A minibinder for bacterial paratose synthase

The starting design was an 84-residue helical minibinder that lay against bacterial paratose synthase, with the loop between its first two helices at the centre of the interface.

Target sequence: MSTALVTGASGFIGGHLVRRLLADGWQVHVVLRPDSVPPADDAGALHVHRHDGSTEDLIRILRAVAPDTVFHLASLFLAQHTPADVEPLVRANVLFSTQLAEAMAQAGVRHLVNTGTSWQHYEDQPYSPVCLYAALKQAFDAVLRFYAEALDMRVITLKLFDTYGPGDRRPKLLHLFKRIGASGEALAMSPGQQRIDLVHIDDVIDAFVLAAGRLASGAVAGIEEYAVSSGAPLPLQELARVYEQASGQALNIDWGGRPYRPREVMEPWHSYRLLPGWQPRVGLADGIRATLAAEAAP

Starting binder: MSEKEIDELVEEVERLLRAYGETLEDPGEENEILANKARKKISKMSEEEKEELEKKAKEKVANSDFYFKYDFSLDALLEYLGVI

Computed backbone of the complex, before any changes:
């Protein structure tokens, strides 16, 4: 039996990961903020730990759990920040992440599946952050190098693109398409030539599970970094047409009614490596149809 | 709810828009906590207070250089939070 500790379990990806790990027979522990709502757990199988913000408390938790693998998904995402956001962004993305790495080291826990973002690679550069959030993901990469080199931590970082799938009730792009498809209202959008790399949630979760298996096999000697890419980015205009075909609904979009944002990602990161043994299996049209079918069920 | 409290909630909504209305990326636990906090406050508001919040939030977004390409995302977020 493998034991997992998961941060960020209340998020969309984290919730799916927890369900998959439980289904695969793992003992699953989650670390949550006091105010966080835990993921659904009808069988009562999930072990919940609420963290008080101190390094000592996280050390206590890691020692008590002694997980085989830590899955670190907790973050604070903002596409654009204001001065008031600097402290929360650093606290959530660098302070907490560093406390987690320290607690792992103090507990003798050496396997980490870390979560990065393709937004660290603006214009396909080795490092060019789209925004402050992405820069803070790079900062934690620098922290992890110390723990890997000095304290023998073994790390796989999965750098994510855009994720979609069932159970994402948040007001994001596919939700907007669903809304305007039903209402017929016009939506002003950018000219729509930016390419989107959209990855089905099942393919993302497969990557996390395979990464844990690679760590457990002893194949990782330090830090490895991989993209979780569909391999098939497409223009936003084309994504809208795929959605129309999959849903049977026309989308009333005014292309060019809005400008592109500063540092708009026109071409997603493509100079990456993929996790050995992993490939995307869910095609976009099928994935959209399956998502819509799942959301229509009572 | 006081006018100051409504103005603070407008700032919370605009802040959430920068997490939910921009990308398909997972906004994460911190943003969900903020959204739930906002939803709880909104659930206690009268219809007149909700209309004021909606109006002020739309005015704030309309005056922002950063969010105008996703104005429809504001309506979707307002629905998600229970404003409309």
């Amino acid at each position: 039996m493998s034991t997992a500790l998961v941060t960020g379990a209340s998020g969309f990806i984290g919730g799916h990961l927890v369900r998959r790990l439980l289904a695969d027979g793992w003992q699953v522990h989650v670390v949550l903020r006091p105010d966080s709502v835990p993921p659904a757990d009808d069988a009562g199988a999930l072990h919940v730990h609420r963290h008080d913000g101190s390094t000592e408390d996280l050390i206590r938790i890691l020692r008590a759990v002694a997980p085989d693998t830590v899955f670190h998904l907790a973050s604070l995402f903002l596409a654009q920040h204001t001065p008031a956001d600097v402290e929360p962004l650093v606290r959530a993305n660098v302070l907490f992440s560093t406390q987690l790495a320290e607690a792992m080291a103090q507990a003798g826990v050496r396997h980490l599946v870390n979560t990065g973002t393709s937004w660290q690679h603006y214009e396909d550069q080795p490092y060019s952050p789209v925004c402050l959030y992405a820069a803070l993901k790079q900062a934690f990469d620098a922290v992890l190098r110390f723990y890997a080199e000095a304290l023998d931590m073994r790390v796989i970082t999965l750098k994510l693109f855009d994720t979609y799938g069932p159970g994402d009730r948040r007001p994001k792009l596919l939700h907007l398409f669903k809304r305007i498809g039903a209402s017929g209202e016009a939506l002003a959008m950018s000219p729509g030539q930016q390419r989107i790399d959209l990855v089905h949630i099942d393919d993302v979760i497969d990557a996390f599970v395979l990464a844990a298996g690679r760590l457990a096999s002893g194949a990782v000697a330090g830090i490895e970094e991989y993209a979780v890419s569909s391999g098939a980015p497409l223009p936003l205009q084309e994504l809208a047409r795929v959605y129309e075909q999959a849903s049977g609904q026309a989308l009333n979009i005014d292309w060019g009614g809005r400008p592109y944002r500063p540092r708009e990602v026109m071409e997603p990161w493509h100079s990456y490596r993929l996790l050995p043994g992993w490939q995307p299996r869910v095609g976009l049209a099928d994935g959209i149809r399956a998502t819509l079918a799942a959301e229509a069920a009572p | 709810m006081s006018e100051k409290e409504i103005d603070e909630l407008v700032e919370e909504v605009e802040r959430l828009l920068r997490a939910y209305g921009e990308t398909l990326e997972d906004p994460g636990e911190e943003n969900e906590i903020l959204a739930n906090k906002a939803r709880k406050k909104i659930s206690k508001m009268s219809e007149e207070e909700k209309e004021e919040l909606e109006k002020k939030a739309k005015e704030k977004v309309a005056n922002s250089d950063f969010y105008f390409k996703y104005d429809f995302s504001l309506d979707a977020l307002l629905e998600y939070l229970g404003v409309i």

In that loop, Leu24 rested against the target's Asp162, Lys172, Leu173 and Leu198, and Asp26 formed a salt bridge with the target's Arg170. Helix 1 met the target around Leu78 to Asp85 and at Arg170 and Pro171, helix 2 lay along target Arg33 to Ser36, and helix 4 covered the target's Pro171, Arg179 and Leu187. Every structure and binding outcome here was computed, and nothing was measured. Each variant was compared with the reference, meaning the best design up to that point.

The first variant combined E22L and E25M in the central loop. Glu22 had paired with target Arg261, while Glu25 had touched target Phe77, hydrogen-bonded to Tyr133 and sat near the like charge of Asp162. The variant was predicted to bind about as well as the reference and was not kept. Leu22 met the target's Ala79, and Met25 lay against its Phe77, Trp119 and Phe161. New hydrophobic contact may have balanced the polar interactions given up.

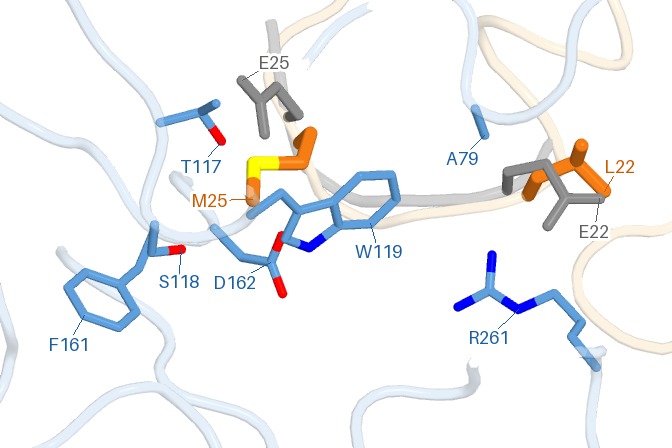
E22L and E25M, with old side chains in gray, new ones in orange, and target residues including Ala79, Trp119, Phe161 and Arg261 in blue. Dashes in these pictures mark polar contacts in a single prediction; some don't hold up in repeat predictions, and the text doesn't count them.

E32D shortened a helix 2 glutamate that had only grazed target Arg170. Predicted binding stayed put, and so did the reference. Asp32 formed a salt bridge with that arginine, but such pairs often yield little because both charges must give up contact with water.

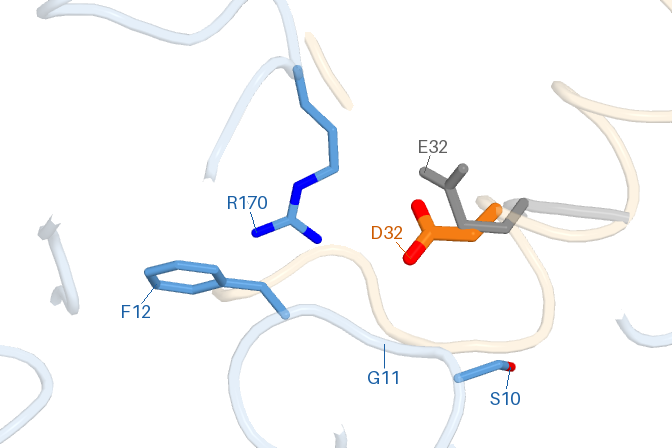
E32D near target Ser10, Phe12 and Arg170.

Next came E25K with F72I. Glu25 was the acid beside target Asp162, and Phe72, in helix 4, had covered the target's Leu176, Arg179, Ile180, Glu185 and Leu187. In predicted binding the pair was an improvement, and it became the reference. Lys25 formed a salt bridge with target Asp162 and lay against Phe77 and Trp119, while binder Thr23 and Leu24 gained backbone hydrogen bonds to target Leu173 and Thr163, respectively. The smaller Ile72 touched the target's Arg179 and Leu187. Turning repulsion into attraction is a plausible explanation, although neither edit was tested alone.

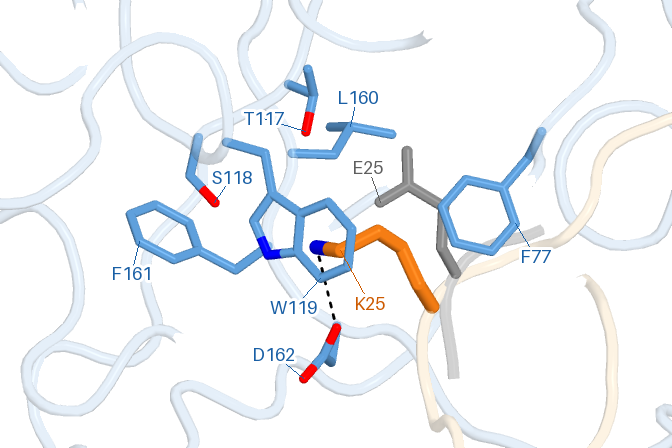
E25K with target Phe77, Trp119 and Asp162.

Y70S replaced a tyrosine in the loop before helix 4 that had made no steady contact with the target. The variant performed better than the reference in the prediction and took its place. Ser70 only brushed target Leu187, so its own contacts did not explain the gain. Elsewhere, binder Arg18, Glu22 and Thr23 picked up contacts with target Thr82, Leu176 and Lys172, respectively, while losses included Arg18's salt bridge to target Asp85. Removing the ring may have let the binder settle differently.

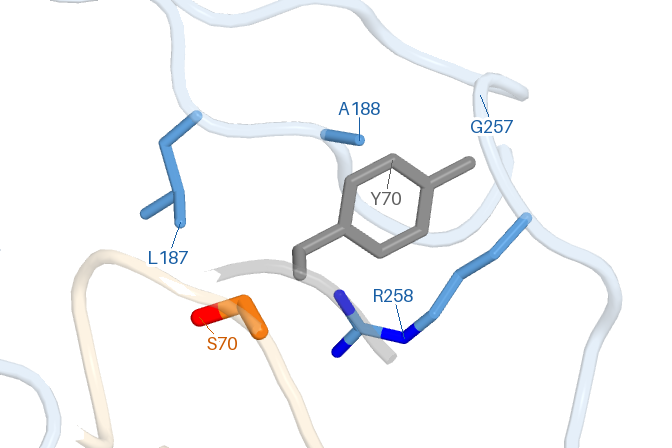
Y70S near target Leu187 and Arg258.

R18S was then paired with E32Y. Arg18, in helix 1, had hydrogen-bonded to the target backbone at Ala79 and Gln80 and leaned on Thr82, and Glu32 by now had a salt bridge to target Arg170. The computed effect on binding was strongly negative, and both edits were dropped. Ser18 still bonded to that backbone but no longer reached Thr82. Tyr32 touched target Gly11 and hydrogen-bonded to Arg170 without pairing its charge. The shorter reach at 18 or the added bulk at 32 could have been responsible.

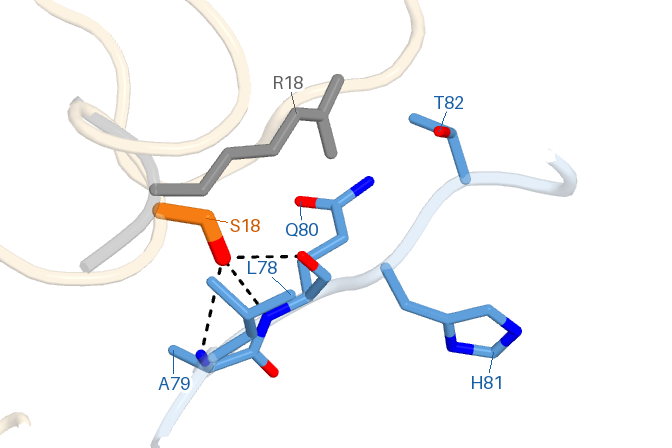
R18S beside target Ala79, Gln80 and Thr82.

F66V and D75G trimmed a loop phenylalanine that had rested on target Gln80 and a helix 4 aspartate at the fringe of target Arg179. Modelling indicated that the interface stayed about as strong, and the reference was retained. Val66 and Gly75 made only glancing contact with those same partners, which suggested that neither larger side chain had contributed much.

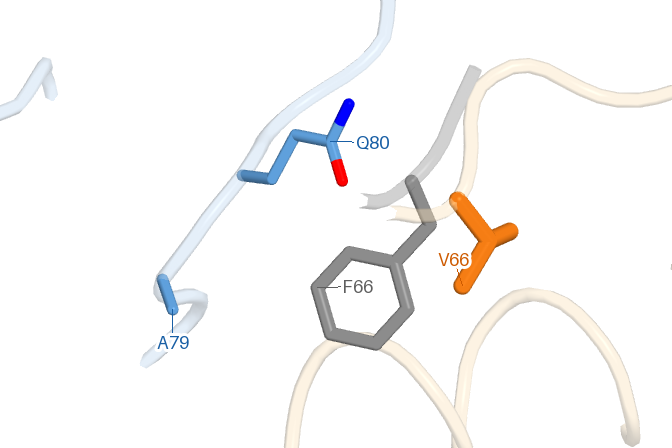
F66V beside target Ala79 and Gln80.

A19L came with D65E. Ala19, in helix 1, had lightly touched target Phe77 and Leu78, and the loop residue Asp65 had made a backbone hydrogen bond with target Gln80. This variant was predicted to bind far worse and was discarded. Leu19 pressed against target Leu78, Glu65 had no steady partner, and binder Arg18 lost its contacts with target Ala79 and Thr82. The leucine may have wedged helix 1 away, or the glutamate may have unsettled its own loop.

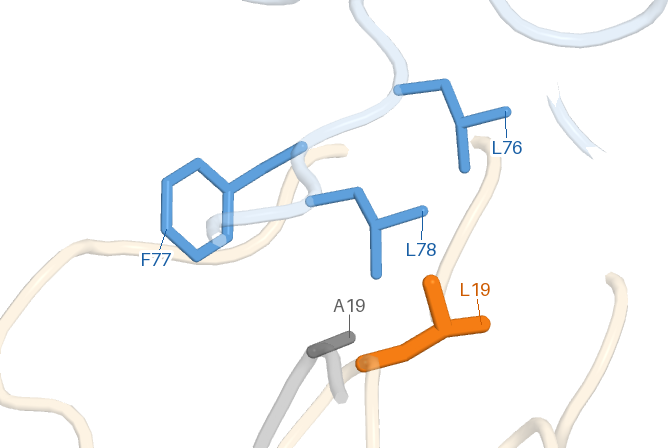
A19L facing target Leu76, Phe77 and Leu78.

R15F and I72K replaced a helix 1 arginine paired with target Asp85 and the isoleucine that now lay on target Ile180, Glu185 and Leu187. Expected binding held level, so the reference stood. Phe15 spread over the target's Leu76, Leu78 and Asp85, perhaps making up in packing for the lost salt bridge. Lys72 kept contact with target Glu185 and Leu187, as the long hydrocarbon stem of a lysine allows.

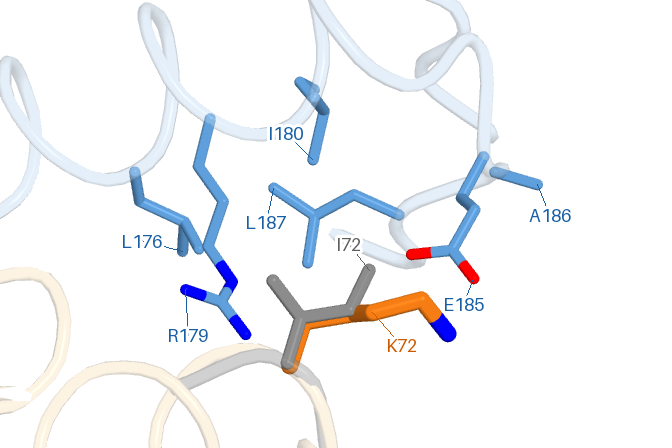
I72K with target Ile180, Glu185 and Leu187.

I72P changed that same isoleucine on its own. In terms of predicted binding it was a step backward and was not adopted. Pro72 still touched target Glu185 and Leu187, but binder Asp75 came near the like charge of Glu185, and binder Asp65 and Tyr67 lost their backbone hydrogen bonds with target Gln80. The lysine variant had also let go of target Ile180 without a net cost, so proline's constraint on the backbone seemed the likelier cause.

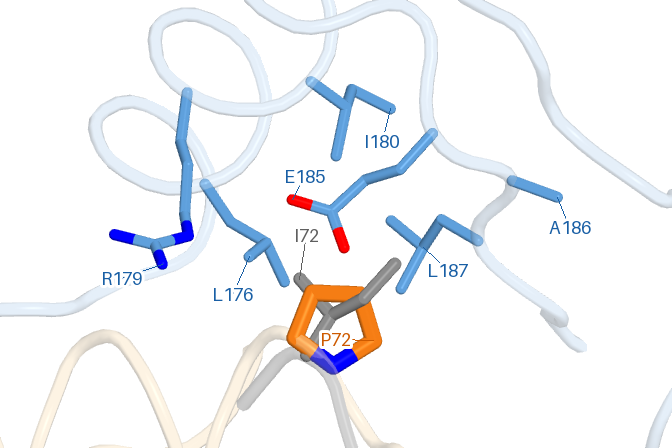
I72P with target Arg179, Ile180, Glu185 and Leu187.

A57S and A76L altered two alanines, one in helix 3 with no steady target contact and one in helix 4 against target Arg179. The variant performed on par with the reference in the prediction and was set aside. Ser57 found no partner, while Leu76 reached the target's His175 and Leu176 as well as Arg179. There was apparently room for a larger side chain, but little reward for filling it.

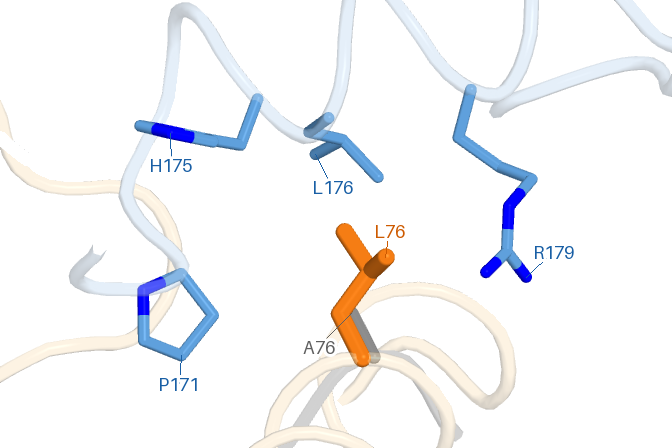
A76L near target His175, Leu176 and Arg179.

N36K accompanied Y67W. Asn36, in helix 2, had skimmed target Val37, and the loop residue Tyr67 had nestled among target Gln80, Arg261 and Pro262. The modelled effect on binding was neutral, and neither edit was carried forward. Both new residues repeated the old contacts, so either aromatic ring seemed to serve at position 67.

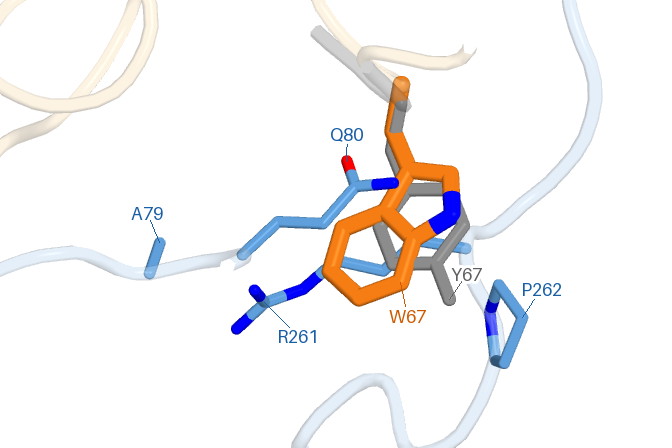
Y67W among target Gln80, Arg261 and Pro262.

E32Q and I33F changed neighbours in helix 2, where Glu32 had paired with target Arg170 and Ile33 had rested on target Arg33 and Ser36. The prediction was that they left the strength of the interface intact, and the reference remained. Gln32 only grazed target Ser10 and Arg170, while Phe33 added contact with target Asp35, which lost its salt bridge to binder Lys37. The charge at position 32 therefore looked dispensable, unless the new ring compensated for it.

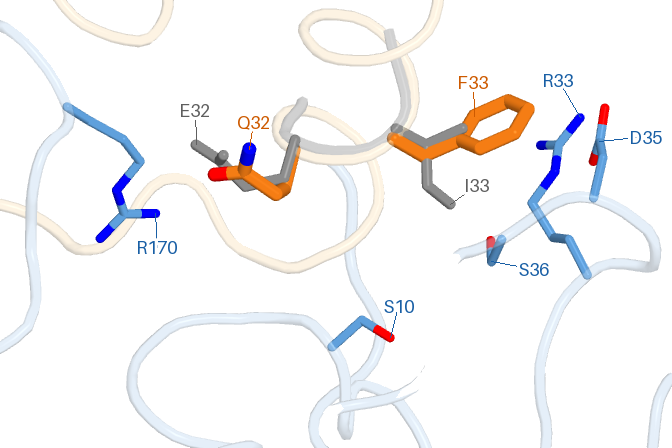
E32Q and I33F with target Arg33, Asp35, Ser36 and Arg170.

L24Q was tried with A76S. Leu24 had sat among the target's Asp162, Leu173, Leu174, Ile196 and Leu198, bonded backbone to backbone with Thr163, and Ala76 had touched target Arg179. The variant was predicted to bind about equally well and was not kept. Gln24 preserved the backbone bond and much of the packing, and added hydrogen bonds to the target backbone at Thr163, Leu173 and Leu174. These probably offset the cost of enclosing a polar group. Ser76 made only light contacts.

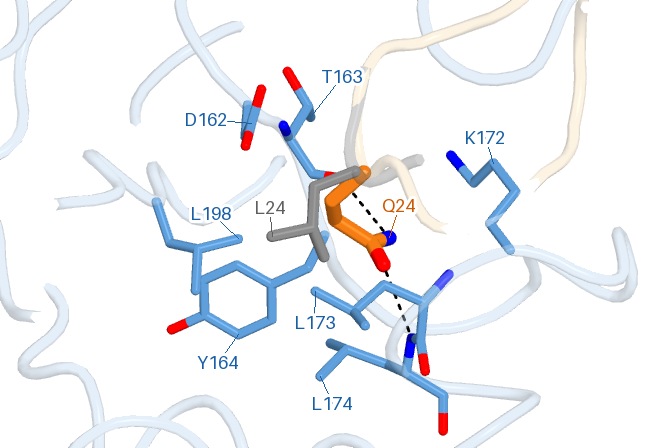
L24Q among target Thr163, Leu173, Leu174 and Leu198.

Y20I and E79Y replaced a helix 1 tyrosine lying on target Arg170 and Pro171 and a helix 4 glutamate paired with target Arg179. Predicted binding fell sharply, and the variant was rejected. Ile20 touched only the proline, and Tyr79 scarcely reached Arg179. Each edit thus removed an interaction with a target arginine, a side chain well suited to both aromatic rings and acids, and either loss could have mattered.

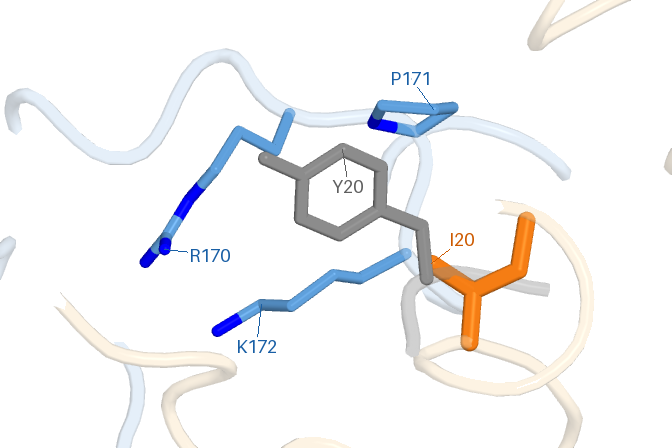
Y20I beside target Arg170, Pro171 and Lys172.

D26F and D65F put rings in place of two loop aspartates. Asp26 had touched target Ile13 and paired with Arg170, while Asp65 had its backbone hydrogen bond with target Gln80. In computed binding this was a large step backward, and the reference stayed. Phe26 lay against target Phe12 and Ile13 but could not replace the salt bridge, and Phe65 made no steady contact. The lost charge pair was a plausible cause, but so was position 65, since both variants that changed it fared far worse.

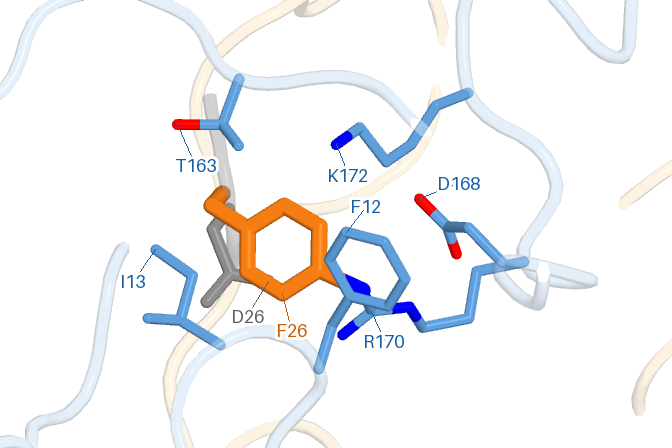
D26F near target Phe12, Ile13 and Arg170.

L24Y exchanged the leucine held in the largely hydrophobic pocket around target Leu173, Leu174 and Leu198. The variant performed worse than the reference in the prediction and was dropped. Tyr24 reached target Leu236 but lost Leu174, Leu198 and the backbone bond to Thr163, and binder Lys25 lost its backbone hydrogen bond with target Lys172. Given that glutamine had been tolerated, the trouble was probably the ring's size and rigidity displacing the loop.

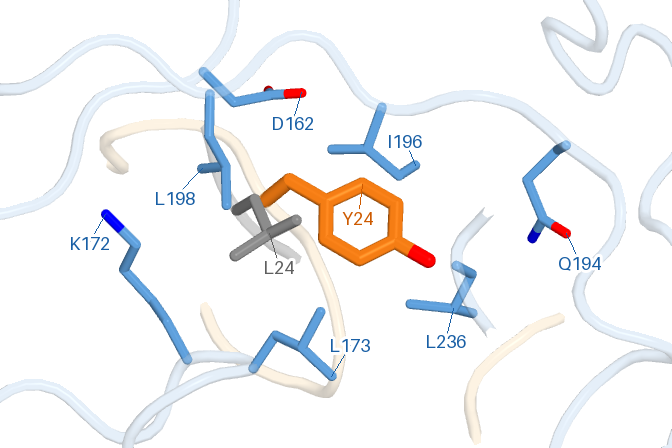
L24Y among target Leu173, Ile196, Leu198 and Leu236.

The best design overall carried E25K, Y70S and F72I. It was predicted to bind far better than the starting design, and its interface was modelled with confidence.

Final binder: MSEKEIDELVEEVERLLRAYGETLKDPGEENEILANKARKKISKMSEEEKEELEKKAKEKVANSDFYFKSDISLDALLEYLGVI

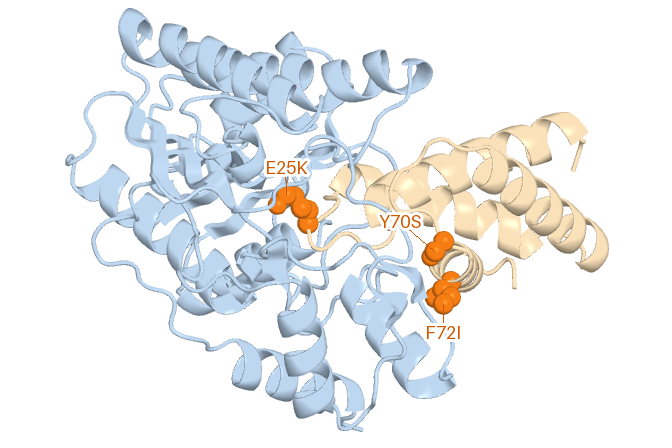
The final complex, with the target in pale blue, the binder in pale orange and the side chains changed from the start as orange spheres.

Taken together, the predictions favored a central loop fitted closely to the target backbone at Thr163 and Leu173. Binder position 24 suited leucine or a flexible glutamine. The favored loop also matched the target's charges, with Lys25 facing target Asp162 and Asp26 facing target Arg170. Around it, the predictions supported keeping the binder's long Arg18, small Ala19 and short acidic Asp65 by the target loop from Phe77 to Thr82, its aromatic Tyr20 on target Arg170 and Pro171, and its acidic Glu79 opposite target Arg179. Most of these preferences came from paired edits, so their individual weights remained uncertain.

Serine was favored over tyrosine at binder position 70, and isoleucine or lysine served at 72. Binder positions 15, 33, 66, 67 and 76 accepted the substitutions tried, although added contact there brought no net predicted gain. The changes to avoid, on these predictions, were a bulky ring at 24, proline at 72, and combinations that traded the binder's polar contacts at 26, 65 or 79 for larger side chains.